# Shaping an antibody against a SprT-like protein

The target was a SprT-like domain-containing protein from Bradyrhizobium elkanii. Its site combined a glycine-rich turn between two strands with neighboring helices and loops bearing acidic side chains. The binder was an antibody Fv, with its heavy and light chains each numbered sequentially.

Target sequence: MILPLNAEVLARTYDYLCELPPFSKYNLPPSEDIKFTVIRSRKVFGRYFIDGGVHHIEISRANVGSHIVLLSTMSHEILHLHLEEVGACDMHGPVFQKFADRICKIHGFDRLTF

Starting antibody: VH: EVKLLESGPGLVQPSQTLSLTCTVSGFSLTSYNVSWVRQPPGKGLEWIAAIWHDGNTYYNSALKSRLSINRDTSKSQVFLKMNSLQTEDTAIYFCTRLLNPWRPSYWGPGTMVTVSS VL: DIQMTQSPPSLSASLGDKVTITCQASQDISNKLAWYQQKPGKAPRQLIRYASYHMLGTPSRFSGSGSGRDFSFSISNVASEDIASYYCLQYNSKPTFGAGTKLEIK

Modelled complex:
Amino acid sequence: MILPLNAEVLARTYDYLCELPPFSKYNLPPSEDIKFTVIRSRKVFGRYFIDGGVHHIEISRANVGSHIVLLSTMSHEILHLHLEEVGACDMHGPVFQKFADRICKIHGFDRLTF
Amino acid sequence: EVKLLESGPGLVQPSQTLSLTCTVSGFSLTSYNVSWVRQPPGKGLEWIAAIWHDGNTYYNSALKSRLSINRDTSKSQVFLKMNSLQTEDTAIYFCTRLLNPWRPSYWGPGTMVTVSS
Amino acid sequence: DIQMTQSPPSLSASLGDKVTITCQASQDISNKLAWYQQKPGKAPRQLIRYASYHMLGTPSRFSGSGSGRDFSFSISNVASEDIASYYCLQYNSKPTFGAGTKLEIK
């Protein structure tokens, strides 16, 4: 695998996605306001959570082995971040699912694994 | 389902100590920062104090000598004390949850405190 | 602490007008500025974060701009439901609100 994952790569992946629809319309925070961490979990591809009022995005190097999986996983976590930023977080509820449909349609992600 | 709810005495006398409680649900106090904002009747909003997810405290510099903020994380409660009350401390007191990390993102409905003889 | 100077303290507008409110910070706060709307008897509602970013459900006729020390908030096509007080808040450090602007419809 030629995809070396570290916090800087995650931040640049986030920045890249922020330039693309629909994320470019979400008014997402700058990457310096977000904590990116590479983890080794085999149970999850990525995680999103708040700690100390700061957004955290974790991506598993154990499960993320290609650029398309990285982009899909990061997009999923960005959606959680977006909904938290605007006060509409419902985990994987109807609001999340509606946005996920559009993201996957635009980027060609597999909606079933998203 | 994030909720913050303020409670307090309503009416207090000058020179006494105000004690307010913010009861939170839908999140952990060990993960989020919580603050208090007040608003005197007919006047603007004033941020007054915060307690961080790690227990550190922060205060409005003009009020710091009279303020104490604490919490009980097991009861999901944040407490504000203000000593030496004056009539100008009459206000609605709001509890807020912070993001980014200082921006109020969720608000309680507020509780009215009247300081009067 | 950072001081926020908000002006004007009040505005009277006709339906359909464009109105502008300004906030000036006593030091550079980058883009860490939010705008809140407050109707009587209610907690404030956040409209804008990061100086120009809309919260979910903020009408497109509301806009914010600025960075550093100088910030503006505008309402185009003012409607009757816009009657409220508006506050800026810096959140680059311990938060500070502007004094507020009361909008009335004449």

Every complex here was modeled, so structures and binding outcomes alike are predictions rather than measurements.

## Around the target's turn

The first candidate combined heavy S31R+L98N with light M55R. Heavy S31 had made a backbone hydrogen bond to target G52, heavy L98 had grazed target G53, and light M55 had rested on target V86. The combination was expected to weaken the complex and was dropped. No reliable bound arrangement emerged, leaving the cause unclear, though arginine may have been a poor partner for valine.

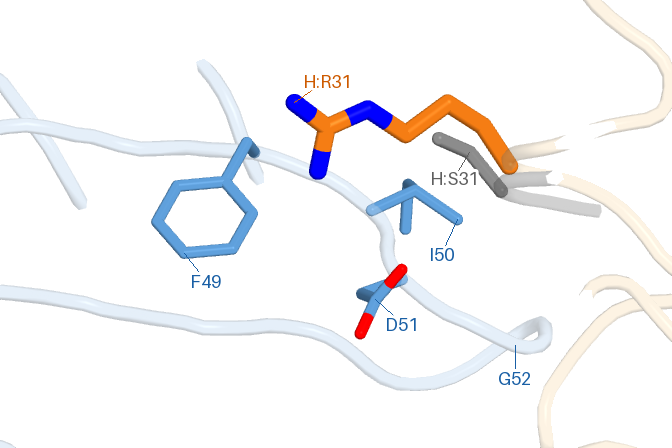
Heavy S31R beside target I50, D51 and G52, with the old side chain gray, the new one orange and target residues blue. The close-ups each come from a single predicted structure, whose polar contacts are dashed; the text counts only contacts that most of the models share.

Next came heavy S31Q+H53Q with light R49N. Both heavy residues had contacted target G52, while light R49, in the framework, had bonded to the backbone of target N27 and formed a salt bridge with target E85. These replacements improved predicted binding, giving a new best design so far. Heavy Q31 kept the backbone bond, heavy Q53 added a hydrogen bond to target D51, and light N49 hydrogen-bonded to target E85. Neutral amides apparently suited this acidic surface, although no single replacement could be credited.

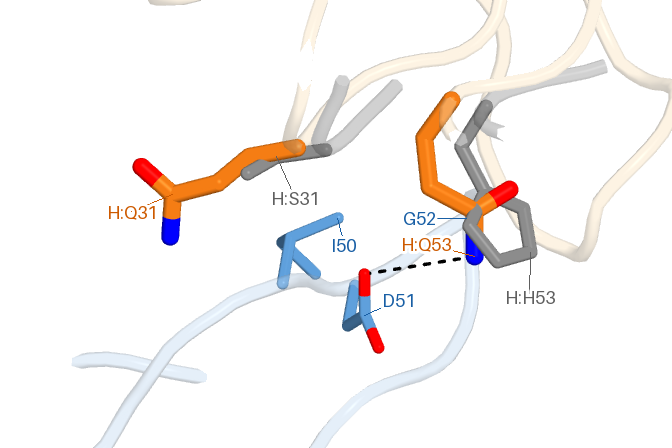
Heavy S31Q+H53Q near target I50, D51 and G52.

Heavy Q53F+N100L changed that partner of target D51, along with an asparagine that had bonded to target G53 through its backbone and to target E85 through its side chain. Compared with the best design so far, this candidate showed a large predicted loss of affinity and was discarded. It had no dependable placement, perhaps because neither new side chain could form hydrogen bonds.

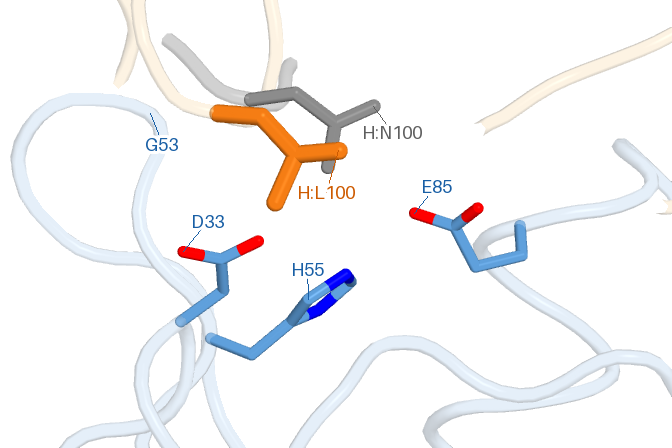
Heavy N100L with target D33, G53, H55 and E85.

## Along the helices

In light K32S+Y53Q, the old lysine had formed a salt bridge with target D33 and the tyrosine had lain against target N27. With these replacements, the modeled association seemed to hold, but they were not kept. Light S32 made no steady contact, and light Q53 met target V86. Light Y50 moved its hydrogen bond from target D33 to E85, and light L56 gained a backbone bond to target V86. These gains may have offset the lost salt bridge.

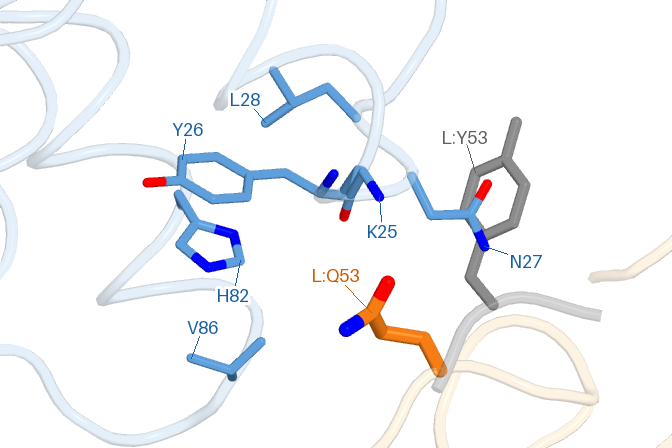
Light Y53Q among target Y26, N27 and V86.

Heavy R97K+P101A altered a salt bridge to target E84 and a proline contact with target G53. Swapping in this pair left a far weaker predicted binder, which was set aside without a trustworthy structure. Lysine's shorter reach or the loss of proline's stiffness could have been responsible.

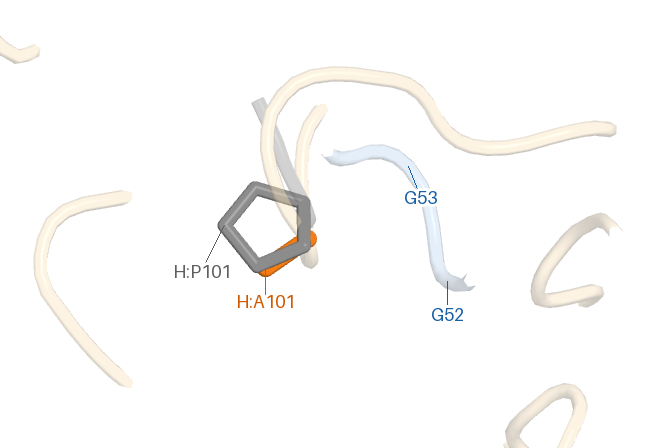
Heavy P101A next to target G52 and G53.

Light Y53F+L56F replaced residues that had leaned on target N27 and V86, respectively. Predicted target engagement improved, and this became the best design so far. Light F53 stayed against target N27, while light F56 made a backbone bond to target V86 and nestled against V86, A88 and F99. Light Y50 again switched its hydrogen bond from target D33 to E85. The larger ring at light 56 plausibly covered more of a nonpolar patch, though it was never tested alone.

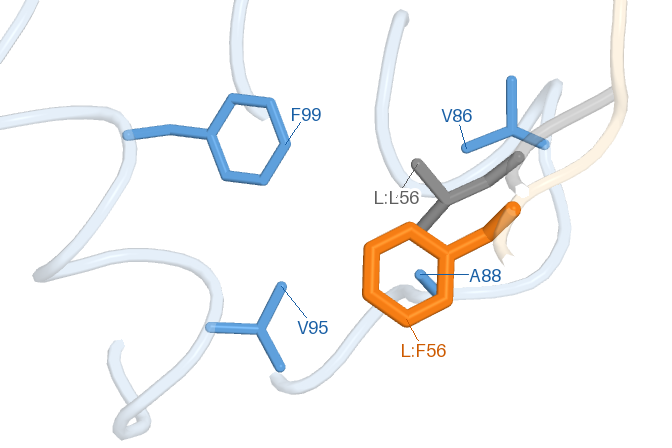
Light L56F with target V86, A88, V95 and F99.

## Between the turn and the glutamates

Heavy Q31S+N100G removed a glutamine that by now bonded to the backbones of target I50 and G52, plus the asparagine linking target G53 and E85. The pair was expected to weaken the complex greatly and was rejected, with no convincing bound geometry. Because serine had been tolerated in the starting design, suspicion fell on glycine, which adds flexibility and offers no side chain to bond with.

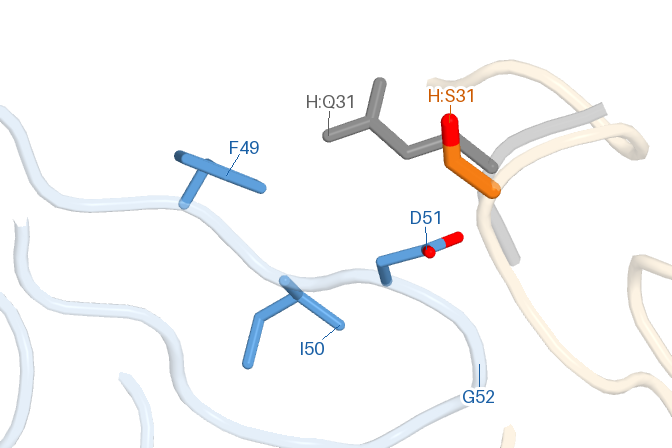
Heavy Q31S alongside target I50, D51 and G52.

Heavy N33T+L99Y followed. The asparagine had bonded to the backbone of target G52, and the leucine had sat among target I50, G53, H55, E84 and E85. The replacements sharply weakened computed binding and were not retained. The contacts were uncertain, but tyrosine may have crowded the leucine's niche, or threonine may have fallen short of the turn.

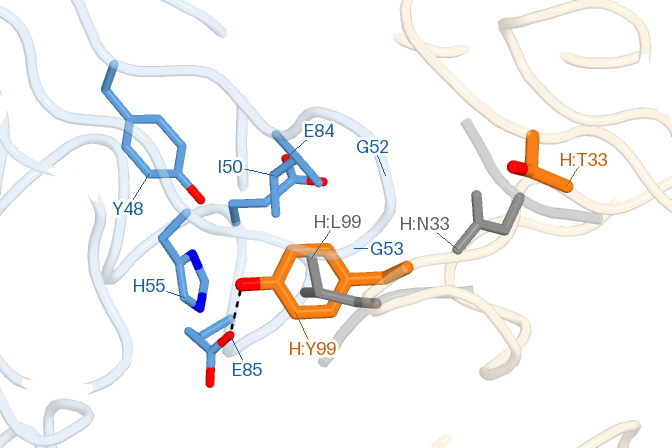
Heavy N33T+L99Y amid target I50, G52, H55, E84 and E85.

Heavy N100R with light F53M changed the link between target G53 and E85 and the ring against target N27. Relative to the best design so far, predicted affinity fell steeply, and the candidate was dropped. It found no reliable placement. Although arginine complements glutamate in charge, it may have been too long here.

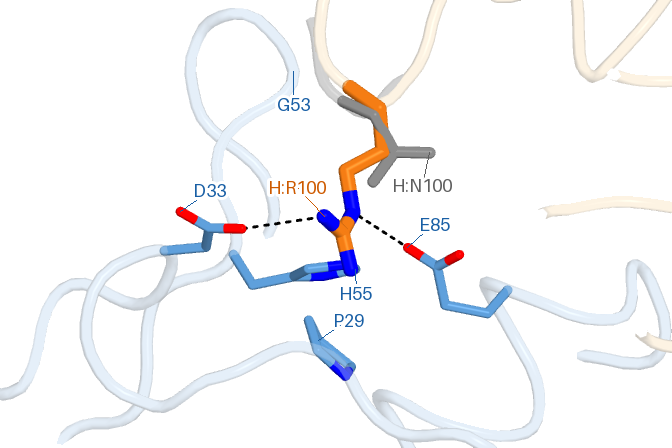
Heavy N100R near target D33, G53, H55 and E85.

Heavy L98V+L99F+Y106P replaced the nestled leucine at heavy 99 and residues on either side that only brushed target G53 and E84. With these replacements, the modeled association seemed to deteriorate severely, so none was kept. No clear bound structure emerged. A ring at heavy 99 may again have been too bulky, or proline may have distorted the loop.

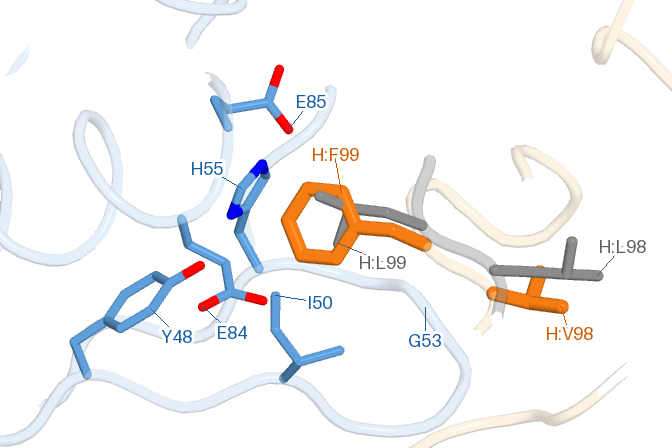
Heavy L98V+L99F with target I50, G53, H55, E84 and E85.

## The flanks of the site

Another candidate paired heavy Y32R with light Y50L. The heavy tyrosine had rested on target I50, while the light one had touched target P29 and hydrogen-bonded to E85. Swapping them out left a much weaker predicted binder, also discarded. Its position was unresolved, but losing broad aromatic surfaces was a plausible cause.

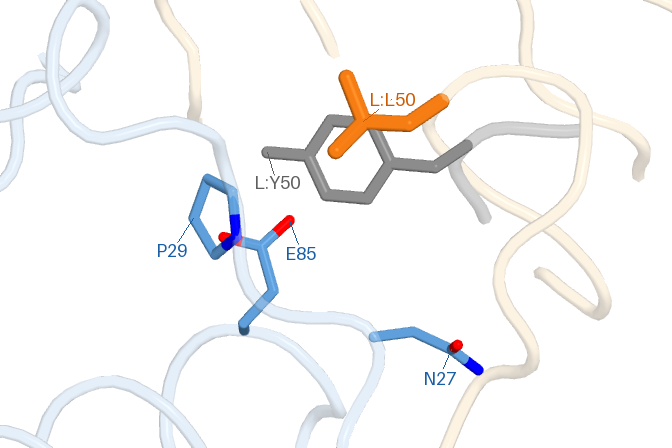
Light Y50L beside target N27, P29 and E85.

Heavy P101R with light F53M altered contacts with target G53 and N27, respectively. Predicted engagement was reduced, and the best design so far stood. Heavy R101 made a backbone bond to target G53 and touched V54, while light M53 reached target N27, E85 and V86. Those added contacts did not explain the decline, though light Y50 lost its hydrogen bond to target E85, which may have mattered.

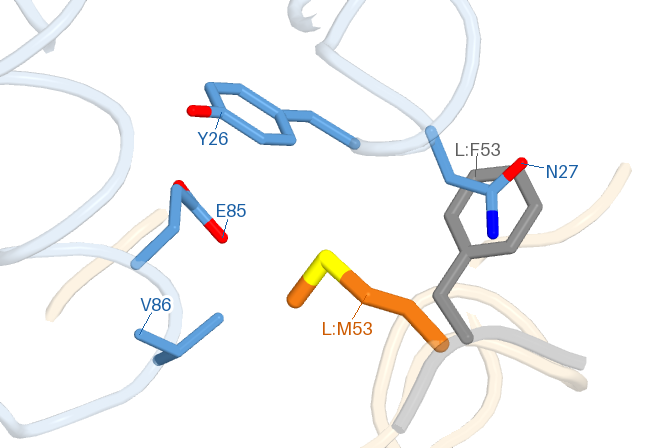
Light F53M among target Y26, N27, E85 and V86.

Heavy Y106E was then paired with light F53M, replacing rings that had skimmed target E84 and lain against target N27. This was expected to weaken the complex substantially and was not adopted. No dependable arrangement was found. Since the previous candidate had kept one despite light M53, repulsion between the new glutamate and target E84 was a reasonable guess.

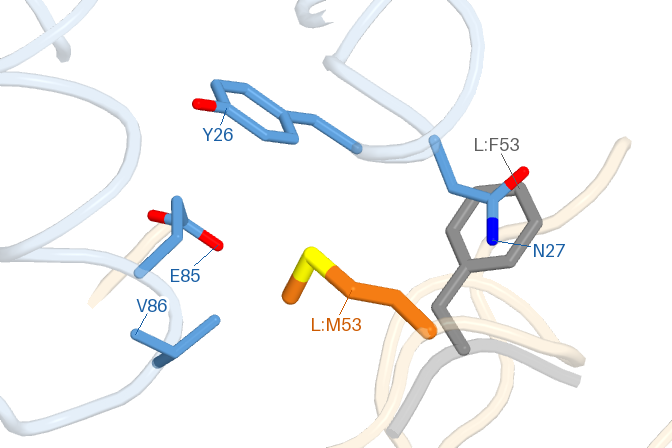
Light F53M shown with target Y26, N27, E85 and V86.

In heavy Q31L+L98H, the glutamine had bonded to the backbones of target I50 and G52, and the leucine had scarcely met target G53. The pair greatly weakened predicted binding and was abandoned, its contacts unresolved. Losing the glutamine's amide may have hurt, or heavy L98 may have been supporting its own loop.

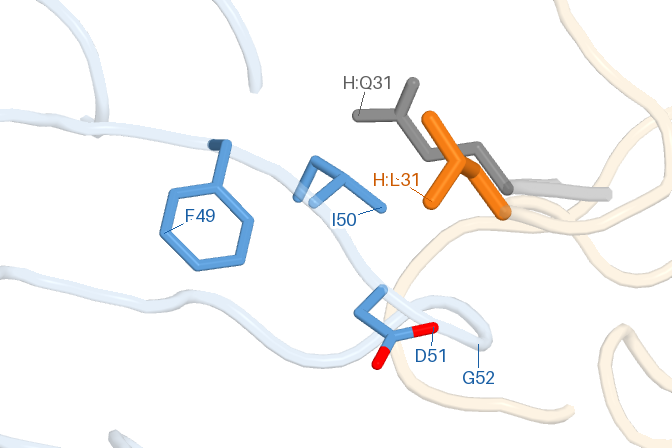
Heavy Q31L next to target I50, D51 and G52.

Heavy Y32F with light F53S changed the rings against target I50 and N27. Compared with the best design so far, this candidate gained predicted affinity and was carried forward. Heavy F32 still rested on target I50, suggesting that the hydroxyl was dispensable. Light S53 added a hydrogen bond to target N27, plausibly a good match for that polar side chain. Heavy R103 also gained a bond to the backbone of target E85, while light Y50 left target P29. Either replacement could have driven the gain.

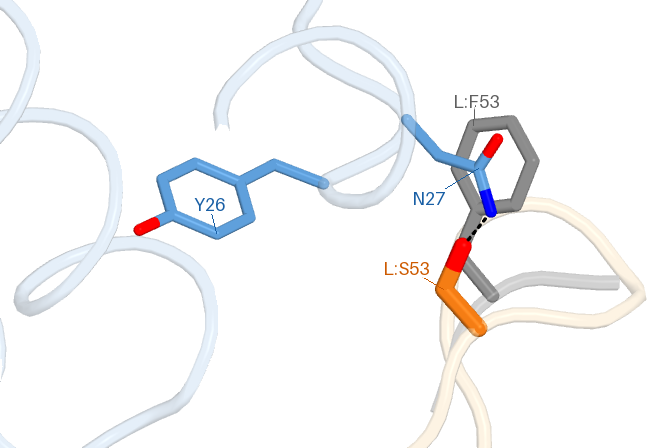
Light F53S beside target Y26 and N27.

## The whole interface

The best design overall carried heavy S31Q+Y32F+H53Q and light R49N+Y53S+L56F, and was predicted to bind far better than the start.

Final antibody: VH: EVKLLESGPGLVQPSQTLSLTCTVSGFSLTQFNVSWVRQPPGKGLEWIAAIWQDGNTYYNSALKSRLSINRDTSKSQVFLKMNSLQTEDTAIYFCTRLLNPWRPSYWGPGTMVTVSS VL: DIQMTQSPPSLSASLGDKVTITCQASQDISNKLAWYQQKPGKAPRQLINYASSHMFGTPSRFSGSGSGRDFSFSISNVASEDIASYYCLQYNSKPTFGAGTKLEIK

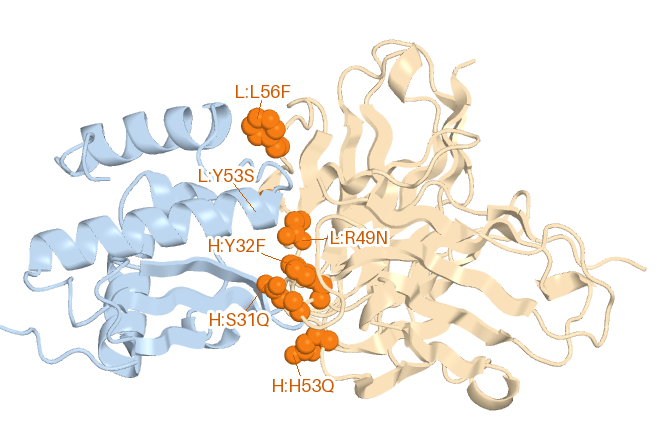
The final complex, with the target pale blue, the binder pale orange and side chains that differ from the start as orange spheres.

At the target's turn, the predictions favored amides at heavy 31, 33 and 53, and an aromatic ring at heavy 32 against target I50. In the center, they favored leaving the heavy loop intact: R97 for target E84, a compact L99, N100 spanning target G53 and E85, and P101. On the light chain, they favored hydrogen-bond donors at 49 and 50 for target E85, a small polar residue at 53 for target N27, and phenylalanine at 56 over target V86, A88, V95 and F99.

Because replacements always came in groups, the cautions are tentative. The predictions argued against rings at heavy 99, replacing heavy L98 or N100, and placing an acid beside target E84. They also gave no support to adding arginine simply because the site was acidic.